# Mutations at the interface of a nanobody and a four helix bundle protein

The target is a bacterial four helix bundle protein.

Target sequence: MAGGKEAVTSLAGRTFEFALRTMKLYAFLEKRSGAERVIGKQLLRSGTSIGANVEEAQGGQSRADFVAKYGIALKEARETCYWLRLLGESGLVGRSRLETLLQEASEIAKILAASILTAKGRTVAGKAQRRKGNT

Starting nanobody (VHH), numbered sequentially along the chain: EVQLVESGGGVVQPGGSLRLSCAASGFSLGIYTTYWYRQAAGIERELIARISLSGITSYVDSVKGRFTISRDNSENTMYLQMNSLRAEDTGLYYCAKAEEPWDPRSRRIWGQGTLVTVSS

Computed backbone of the complex, before any changes:
């Protein structure tokens, strides 16, 4: 527990920090050959796209646009988790070296999924009340 | 070779101020998460301040509002400005960096420490 808790950080700030961490891992992978480099390029694209789509959603014009952009970000977060798992399980990078990055990608994906459901009005209590009480 | 060298420690009165420096060599401070820790006699090292990759700073509650972490990338040096010092701030102060640039929870690389004594 050496690092302590992050200060309260917006999702945009959190996903930007994750993109920077992804870039640092890519710099390590880029110096290798074979599968590490190929997977590294995929990881860089997906890992940096999460925050790009979160940023784009902040300037969105409608709830539907917000949901669409967060949906893209969620897809990218899940893909990023896949590449990180592949690197670790294949033995190309030691699993312990990737653990915190994978944990963060997974947490971001959960936040995005929950945010999408909230924006769609999909909660057990909220959905039931909104459908019954609106219009 | 990676080195971190702290300086600026000394004896100061309660309520006084002190600025610690951490000069880095063999790496660029700005590409790592970096930290200040302190260690009072007989106690484990305590994380007191950090700067993330994006420059976000955070502090343990006991120093919030009194201590400020910063860095000067052109001098490759990190600082800890300590104001309103108290007797309980006495201890050995260490700077540190994360070993892995992508993993802020990775093993720390430490400096040698600089002693701060707050006494009347």
């Amino acid at each position: 527990m050496a690092g302590g808790k992050e200060a309260v950080t917006s999702l945009a700030g959190r996903t930007f920090e994750f993109a920077l961490r992804t870039m640092k891992l890519y710099a390590f992978l880029e110096k290798r050959s074979g599968a590490e480099r190929v997977i590294g390029k995929q990881l860089l694209r997906s890992g940096t796209s999460i925050g790009a789509n979160v940023e784009e959603a902040q300037g969105g014009q409608s709830r539907a646009d917000f949901v669409a952009k967060y949906g893209i970000a969620l897809k990218e977060a899940r893909e990023t988790c896949y590449w990180l798992r592949l690197l670790g399980e294949s033995g190309l990078v030691g699993r312990s070296r990737l653990e915190t990055l994978l944990q963060e990608a997974s947490e971001i994906a959960k936040i995005l999924a929950a945010s999408i459901l909230t924006a769609k009005g999909r909660t057990v209590a909220g959905k039931a009340q909104r459908r019954k009480g609106n219009t | 070779e990676v080195q971190l060298v702290e300086s600026g420690g000394g004896v100061v009165q309660p309520g006084g101020s002190l600025r610690l420096s951490c000069a880095a060599s063999g790496f660029s401070l700005g590409i790592y998460t970096t930290y200040w820790y302190r260690q009072a006699a007989g106690i484990e090292r305590e994380l007191i301040a950090r700067i993330s990759l994006s420059g976000i700073t955070s502090y343990v509650d006991s120093v919030k509002g009194r201590f400020t972490i910063s860095r000067d990338n052109s001098e490759n040096t990190m600082y800890l400005q300590m104001n309103s010092l108290r007797a309980e701030d006495t201890g050995l102060y260490y700077c540190a960096k994360a070993e892995e640039p992508w993993d802020p929870r990775s093993r720390r690389i430490w400096g040698q420490g600089t002693l701060v004594t707050v006494s009347s």

All structures and binding outcomes described here are predicted by computation, and none has been measured.

## CDR3 and the target surface around Arg97

The first mutant, Glu100→Asp in CDR3, is expected to be a much weaker binder than the starting design. Glu100 forms a salt bridge with target Arg97. Aspartate keeps the charge but is one methylene shorter, so reach may matter, although the mutant cannot be placed reliably on the target.

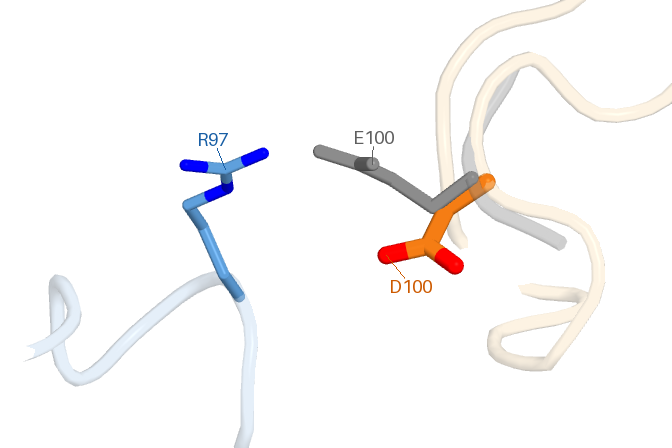
Glu100→Asp laid onto the earlier pose beside target Arg97, with the old side chain gray, the new one orange and target residues blue. Dashes in these pictures mark polar contacts in a single prediction; a bond that most other predictions lack is treated as absent in the text.

Pairing Ser58→Glu in CDR2 with Glu100→Gln reduces predicted binding. In the starting design, Ser58 only grazes target Ala7. Glutamine retains the length of Glu100 but lacks the charge that pairs with target Arg97. No dependable pose emerges, and the effects of the two mutations cannot be separated.

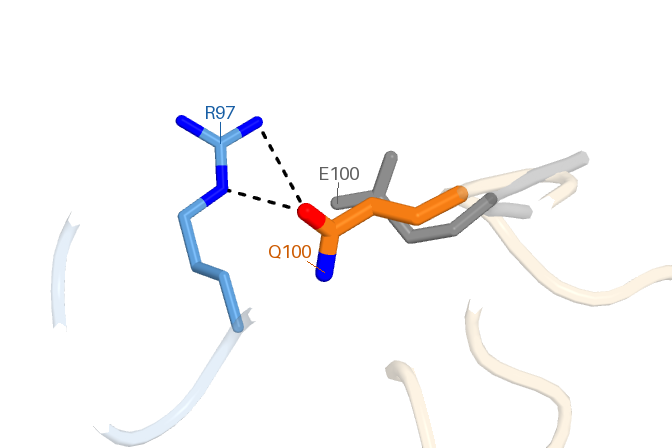
Glu100→Gln beside target Arg97.

With Glu100→Asn and Arg108→Gln, both in CDR3, predicted binding is greatly reduced. Asparagine gives up both the charge and the reach of Glu100, while Arg108 has no consistent target contact to lose. Position 100 is thus the likelier cause, though this mutant's placement is also uncertain.

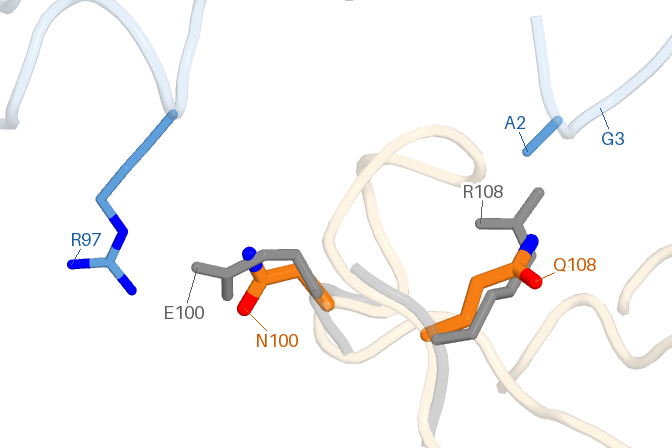
Glu100→Asn and Arg108→Gln laid onto the earlier pose, with target Ala2, Gly3 and Arg97.

The CDR3 mutant Trp102→Phe is expected to be a far weaker binder. Trp102 lies against target Arg21, Lys24, Leu25, Phe28 and Arg97. Its backbone hydrogen-bonds to Arg21, and its side chain to the backbone of Arg97. Phenylalanine is smaller and has no ring NH to donate, which may explain why no convincing pose is found.

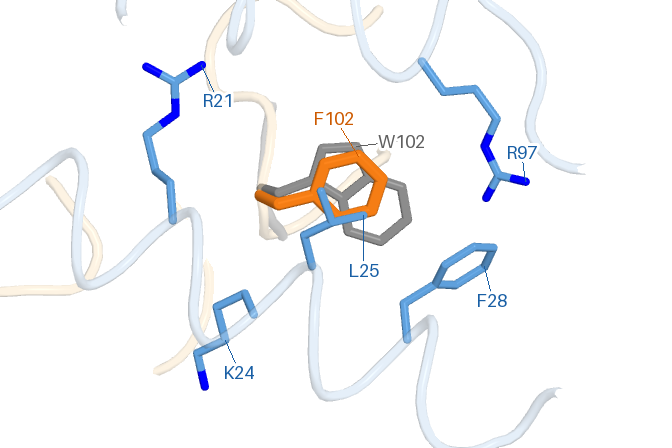
Trp102→Phe among target Arg21, Lys24, Leu25, Phe28 and Arg97.

Combining Trp102→Leu with Asp103→Glu sharply reduces predicted binding. Leucine offers much less packing surface than the indole, and the second mutation alters a residue that touches and hydrogen-bonds to target Thr100. Loss of tryptophan is a plausible cause, but the pose is too uncertain to confirm it. The starting design remains the current lead.

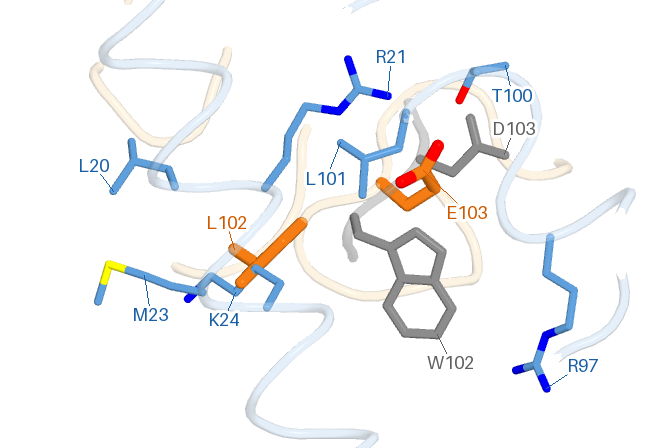
Trp102→Leu and Asp103→Glu laid onto the earlier pose, with target residues including Arg21, Lys24, Arg97 and Thr100.

Arg50→Lys in CDR2 together with Arg105→Asn in CDR3 improves predicted binding. Neither residue at position 50 contacts the target consistently, and Asn105 rests against target Thr100 as arginine did, so the contacts do not explain the gain. Removing a positive charge near an arginine-rich surface could help, but neither mutation is tested alone. Both are carried forward in the current lead.

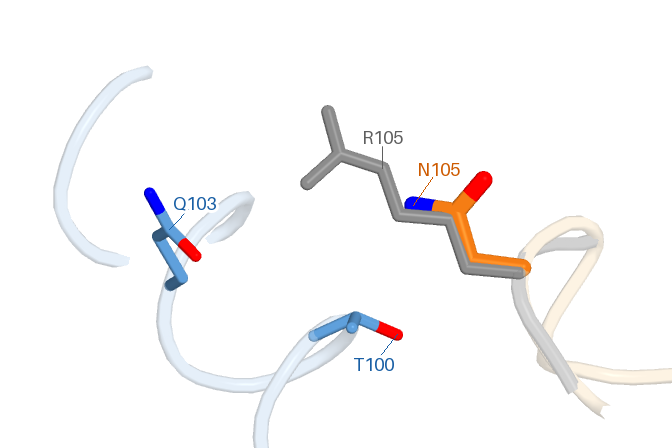
Arg105→Asn beside target Thr100 and Gln103.

On this new background, Trp102→Phe again greatly reduces predicted binding and leaves the nanobody without a reliable placement. The repeat suggests that an aromatic ring alone cannot replace tryptophan's broad packing and its hydrogen bond to the backbone of target Arg97.

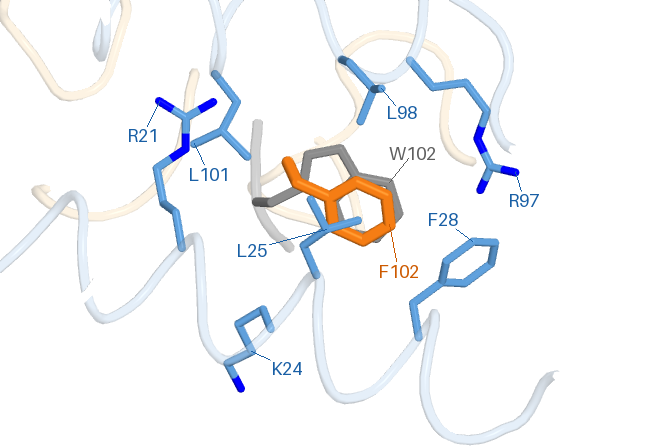
Trp102→Phe with target Arg21, Lys24, Leu25, Phe28, Arg97, Leu98 and Leu101.

## CDR2 and CDR3 around target Arg21

The CDR2 mutant Leu53→Phe is expected to be a weaker binder than the current lead. Leu53 sits against target Glu17, Leu20 and Arg21, with a backbone hydrogen bond to Glu17. Phenylalanine instead meets Leu20 and Lys24 in a shifted pose. Binder Ser52 loses its hydrogen bond to Glu17, while binder Ser54 and Ile31 lose contact with target Phe16 and Lys24, respectively. The rigid ring may be too bulky for the original arrangement.

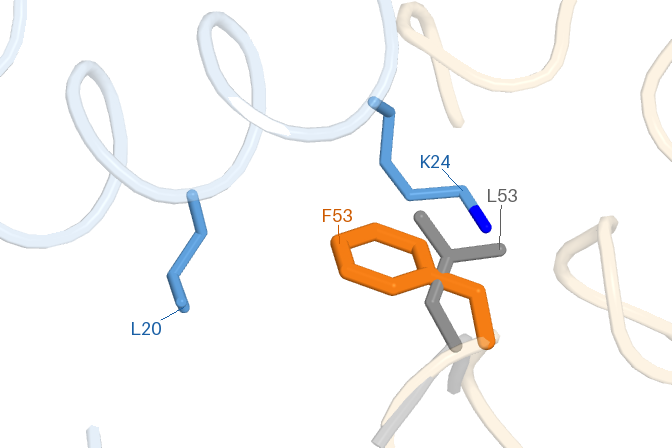
Leu53→Phe near target Leu20 and Lys24, with the old binder laid onto the new pose.

Predicted binding is improved by Pro104→Asp in CDR3. Proline leans on target Arg21, whereas aspartate contacts target Thr100 and hydrogen-bonds to it through the binder backbone. Neighboring Asp103 also gains contact with target Arg97. Replacing proline frees a backbone NH and relaxes the loop's geometry, and the added negative charge may suit this basic surface. Asp104 joins the current lead.

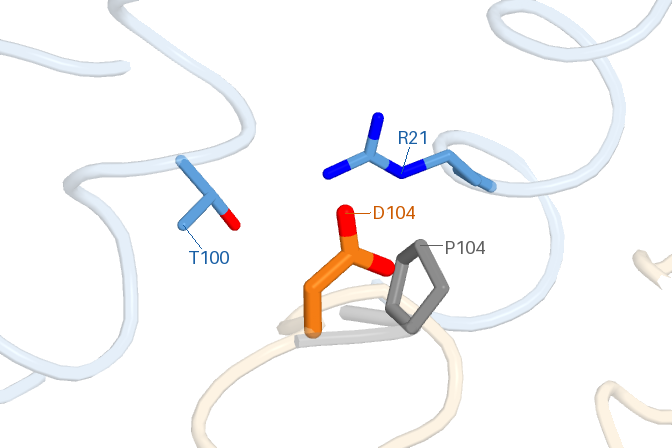
Pro104→Asp with target Arg21 and Thr100.

Leu53→Val reduces predicted binding. Of leucine's target partners, the shorter, β-branched valine keeps only Arg21. The nanobody moves, its Ser52 and Ser54 lose hydrogen bonds to target Glu17, and Ser54 leaves target Phe16. New contacts, including binder Ile31 with target Leu20 and binder Trp102 with target Val93, apparently do not compensate.

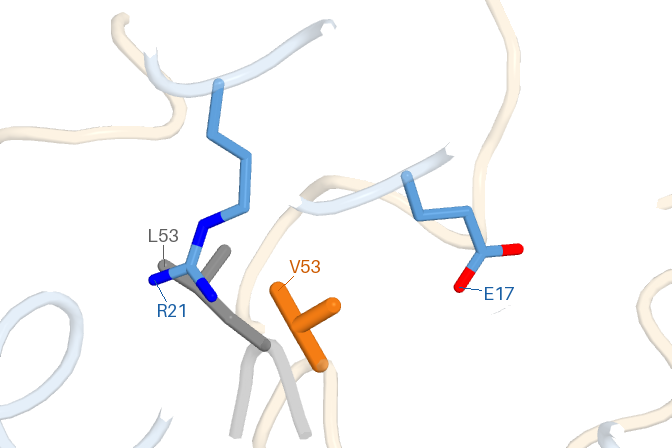
Leu53→Val near target Glu17 and Arg21, with the old binder laid onto the new pose.

With Leu53→Met, predicted binding is essentially unchanged. Methionine keeps the packing against target Leu20 and Arg21 and reaches Lys24, but lacks the backbone hydrogen bond to Glu17. Elsewhere, binder Ile56 gains contact with Glu17, Trp102 trades some contacts for others, and Glu100 loses its salt bridge. A flexible hydrophobic chain seems tolerated here, with gains offsetting losses. The current lead keeps leucine.

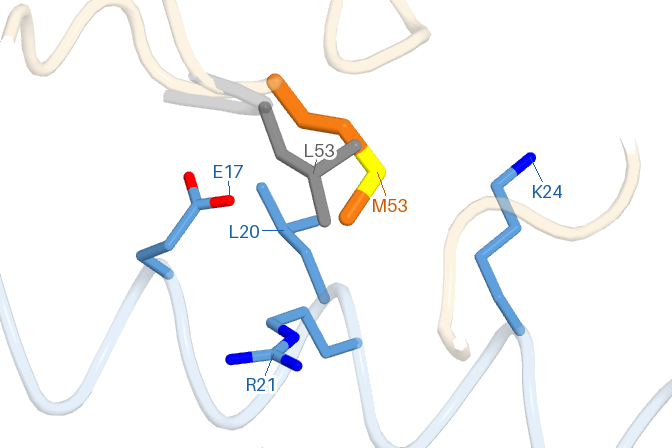
Leu53→Met among target Glu17, Leu20, Arg21 and Lys24.

The mutant carrying Leu53→Val and Ser54→Thr is expected to be a much weaker binder. Ser54 touches target Phe16 and hydrogen-bonds to Glu17 through both backbone and side chain, but the two new residues merely rest against Glu17. The pose shifts, costing binder Glu100 its salt bridge and Trp102 its hydrogen bonds, despite some new packing by the indole. Adjacent β-branched residues may distort this part of CDR2.

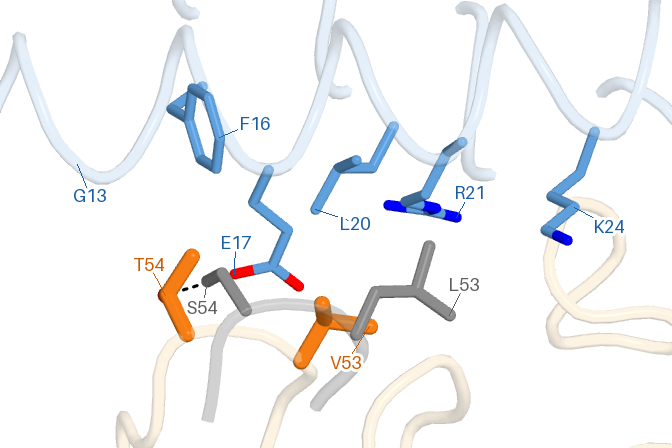
Leu53→Val and Ser54→Thr with target Gly13, Phe16, Glu17, Leu20, Arg21 and Lys24.

## The acidic residues of CDR3

Glu100→His leaves predicted binding reduced. Histidine still reaches target Arg97, but a hydrogen bond replaces the salt bridge. Together with the earlier mutants at this position, this suggests that glutamate's length and charge both contribute.

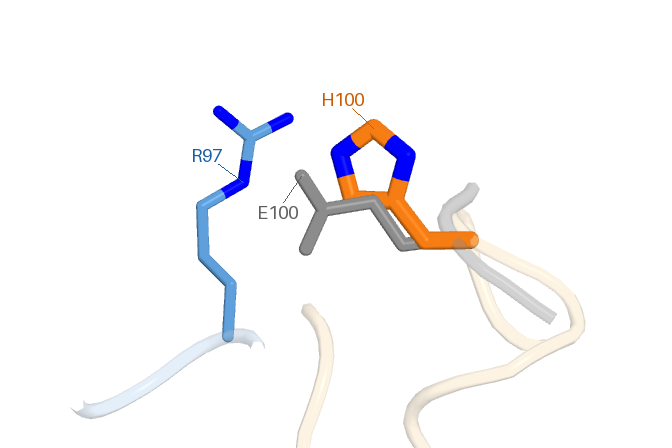
Glu100→His beside target Arg97.

Made alone, Asp103→Glu gives a mutant that is expected to be a stronger binder. The longer side chain gives up the hydrogen bond to target Thr100 and forms a salt bridge with Arg97, probably thanks to its extra reach. As the pose adjusts, binder Ser52 and Ile56 settle against target Glu17 and binder Glu100 against target Phe28, while Trp102 loses its packing with Arg21 and its hydrogen bond to Arg97. The earlier pairing with Trp102→Leu therefore probably suffered from losing tryptophan, although the background differed. Glu103 enters the current lead.

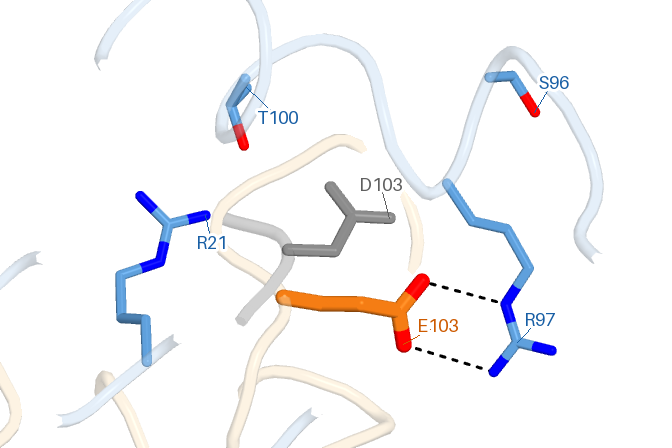
Asp103→Glu with target Arg21, Ser96, Arg97 and Thr100.

## CDR2 and target Glu17

Predicted binding is greatly reduced by Leu53→Ser. Serine hydrogen-bonds to target Lys24 but gives up leucine's packing against Leu20 and Arg21 and its backbone bond to Glu17. Binder Ser52 and Ser54 lose contacts as well. A small polar side chain seems unable to hold the loop against this helix.

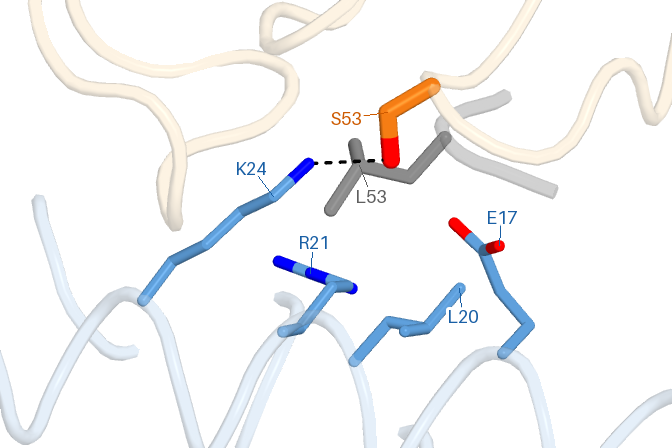
Leu53→Ser among target Glu17, Leu20, Arg21 and Lys24.

The Ser54→Arg mutant is expected to be a far weaker binder. Arginine keeps the backbone hydrogen bond to target Glu17, lies across Phe16, Glu17 and Leu20, and bonds to the backbone of Gly13. However, the serine hydroxyl's bond to Glu17 disappears with no salt bridge in its place, and binder Ser52 no longer packs against Glu17. These losses may contribute, but they do not fully explain so large a drop.

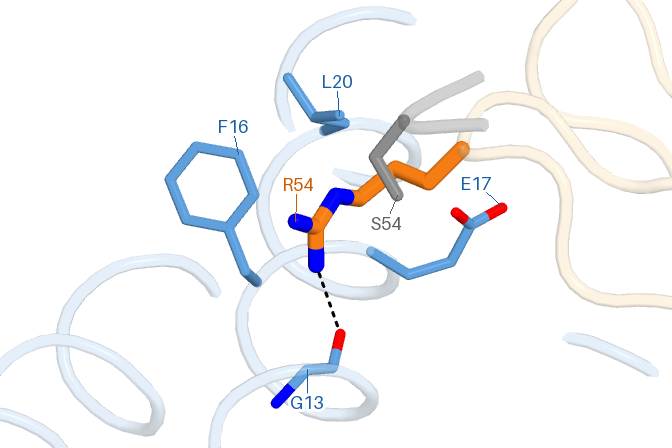
Ser54→Arg with target Gly13, Phe16, Glu17 and Leu20.

## The whole interface

The best design carries Arg50→Lys, Asp103→Glu, Pro104→Asp and Arg105→Asn. It is expected to be a much stronger binder than the starting nanobody, and its interface is predicted with confidence.

Final sequence: EVQLVESGGGVVQPGGSLRLSCAASGFSLGIYTTYWYRQAAGIERELIAKISLSGITSYVDSVKGRFTISRDNSENTMYLQMNSLRAEDTGLYYCAKAEEPWEDNSRRIWGQGTLVTVSS

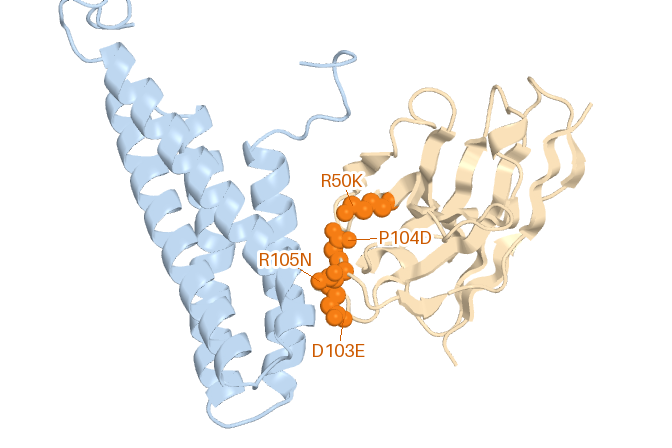
The final complex, with the target pale blue, the binder pale orange and the side chains that differ from the start as orange spheres.

The predictions favor a binder that holds this target with both CDR2 and CDR3. In CDR2, they favor serines at 52 and 54 to hydrogen-bond with target Glu17, flanking a leucine or methionine at 53 that covers target Leu20 and Arg21. In CDR3, they favor tryptophan at 102, spread across target Lys24, Leu25, Phe28, Val93, Arg97 and Leu98. Acidic residues suit the positions around it: Glu103 pairs with target Arg97, Asp104 bonds through its backbone to target Thr100, and Glu100, initially the partner of Arg97, ends up against target Phe28.

The predictions disfavor smaller replacements for Trp102, shorter or uncharged residues at 100, and phenylalanine, valine or serine at 53. Enlarging Ser54 is also disfavored, even when the larger side chain touches more of the target.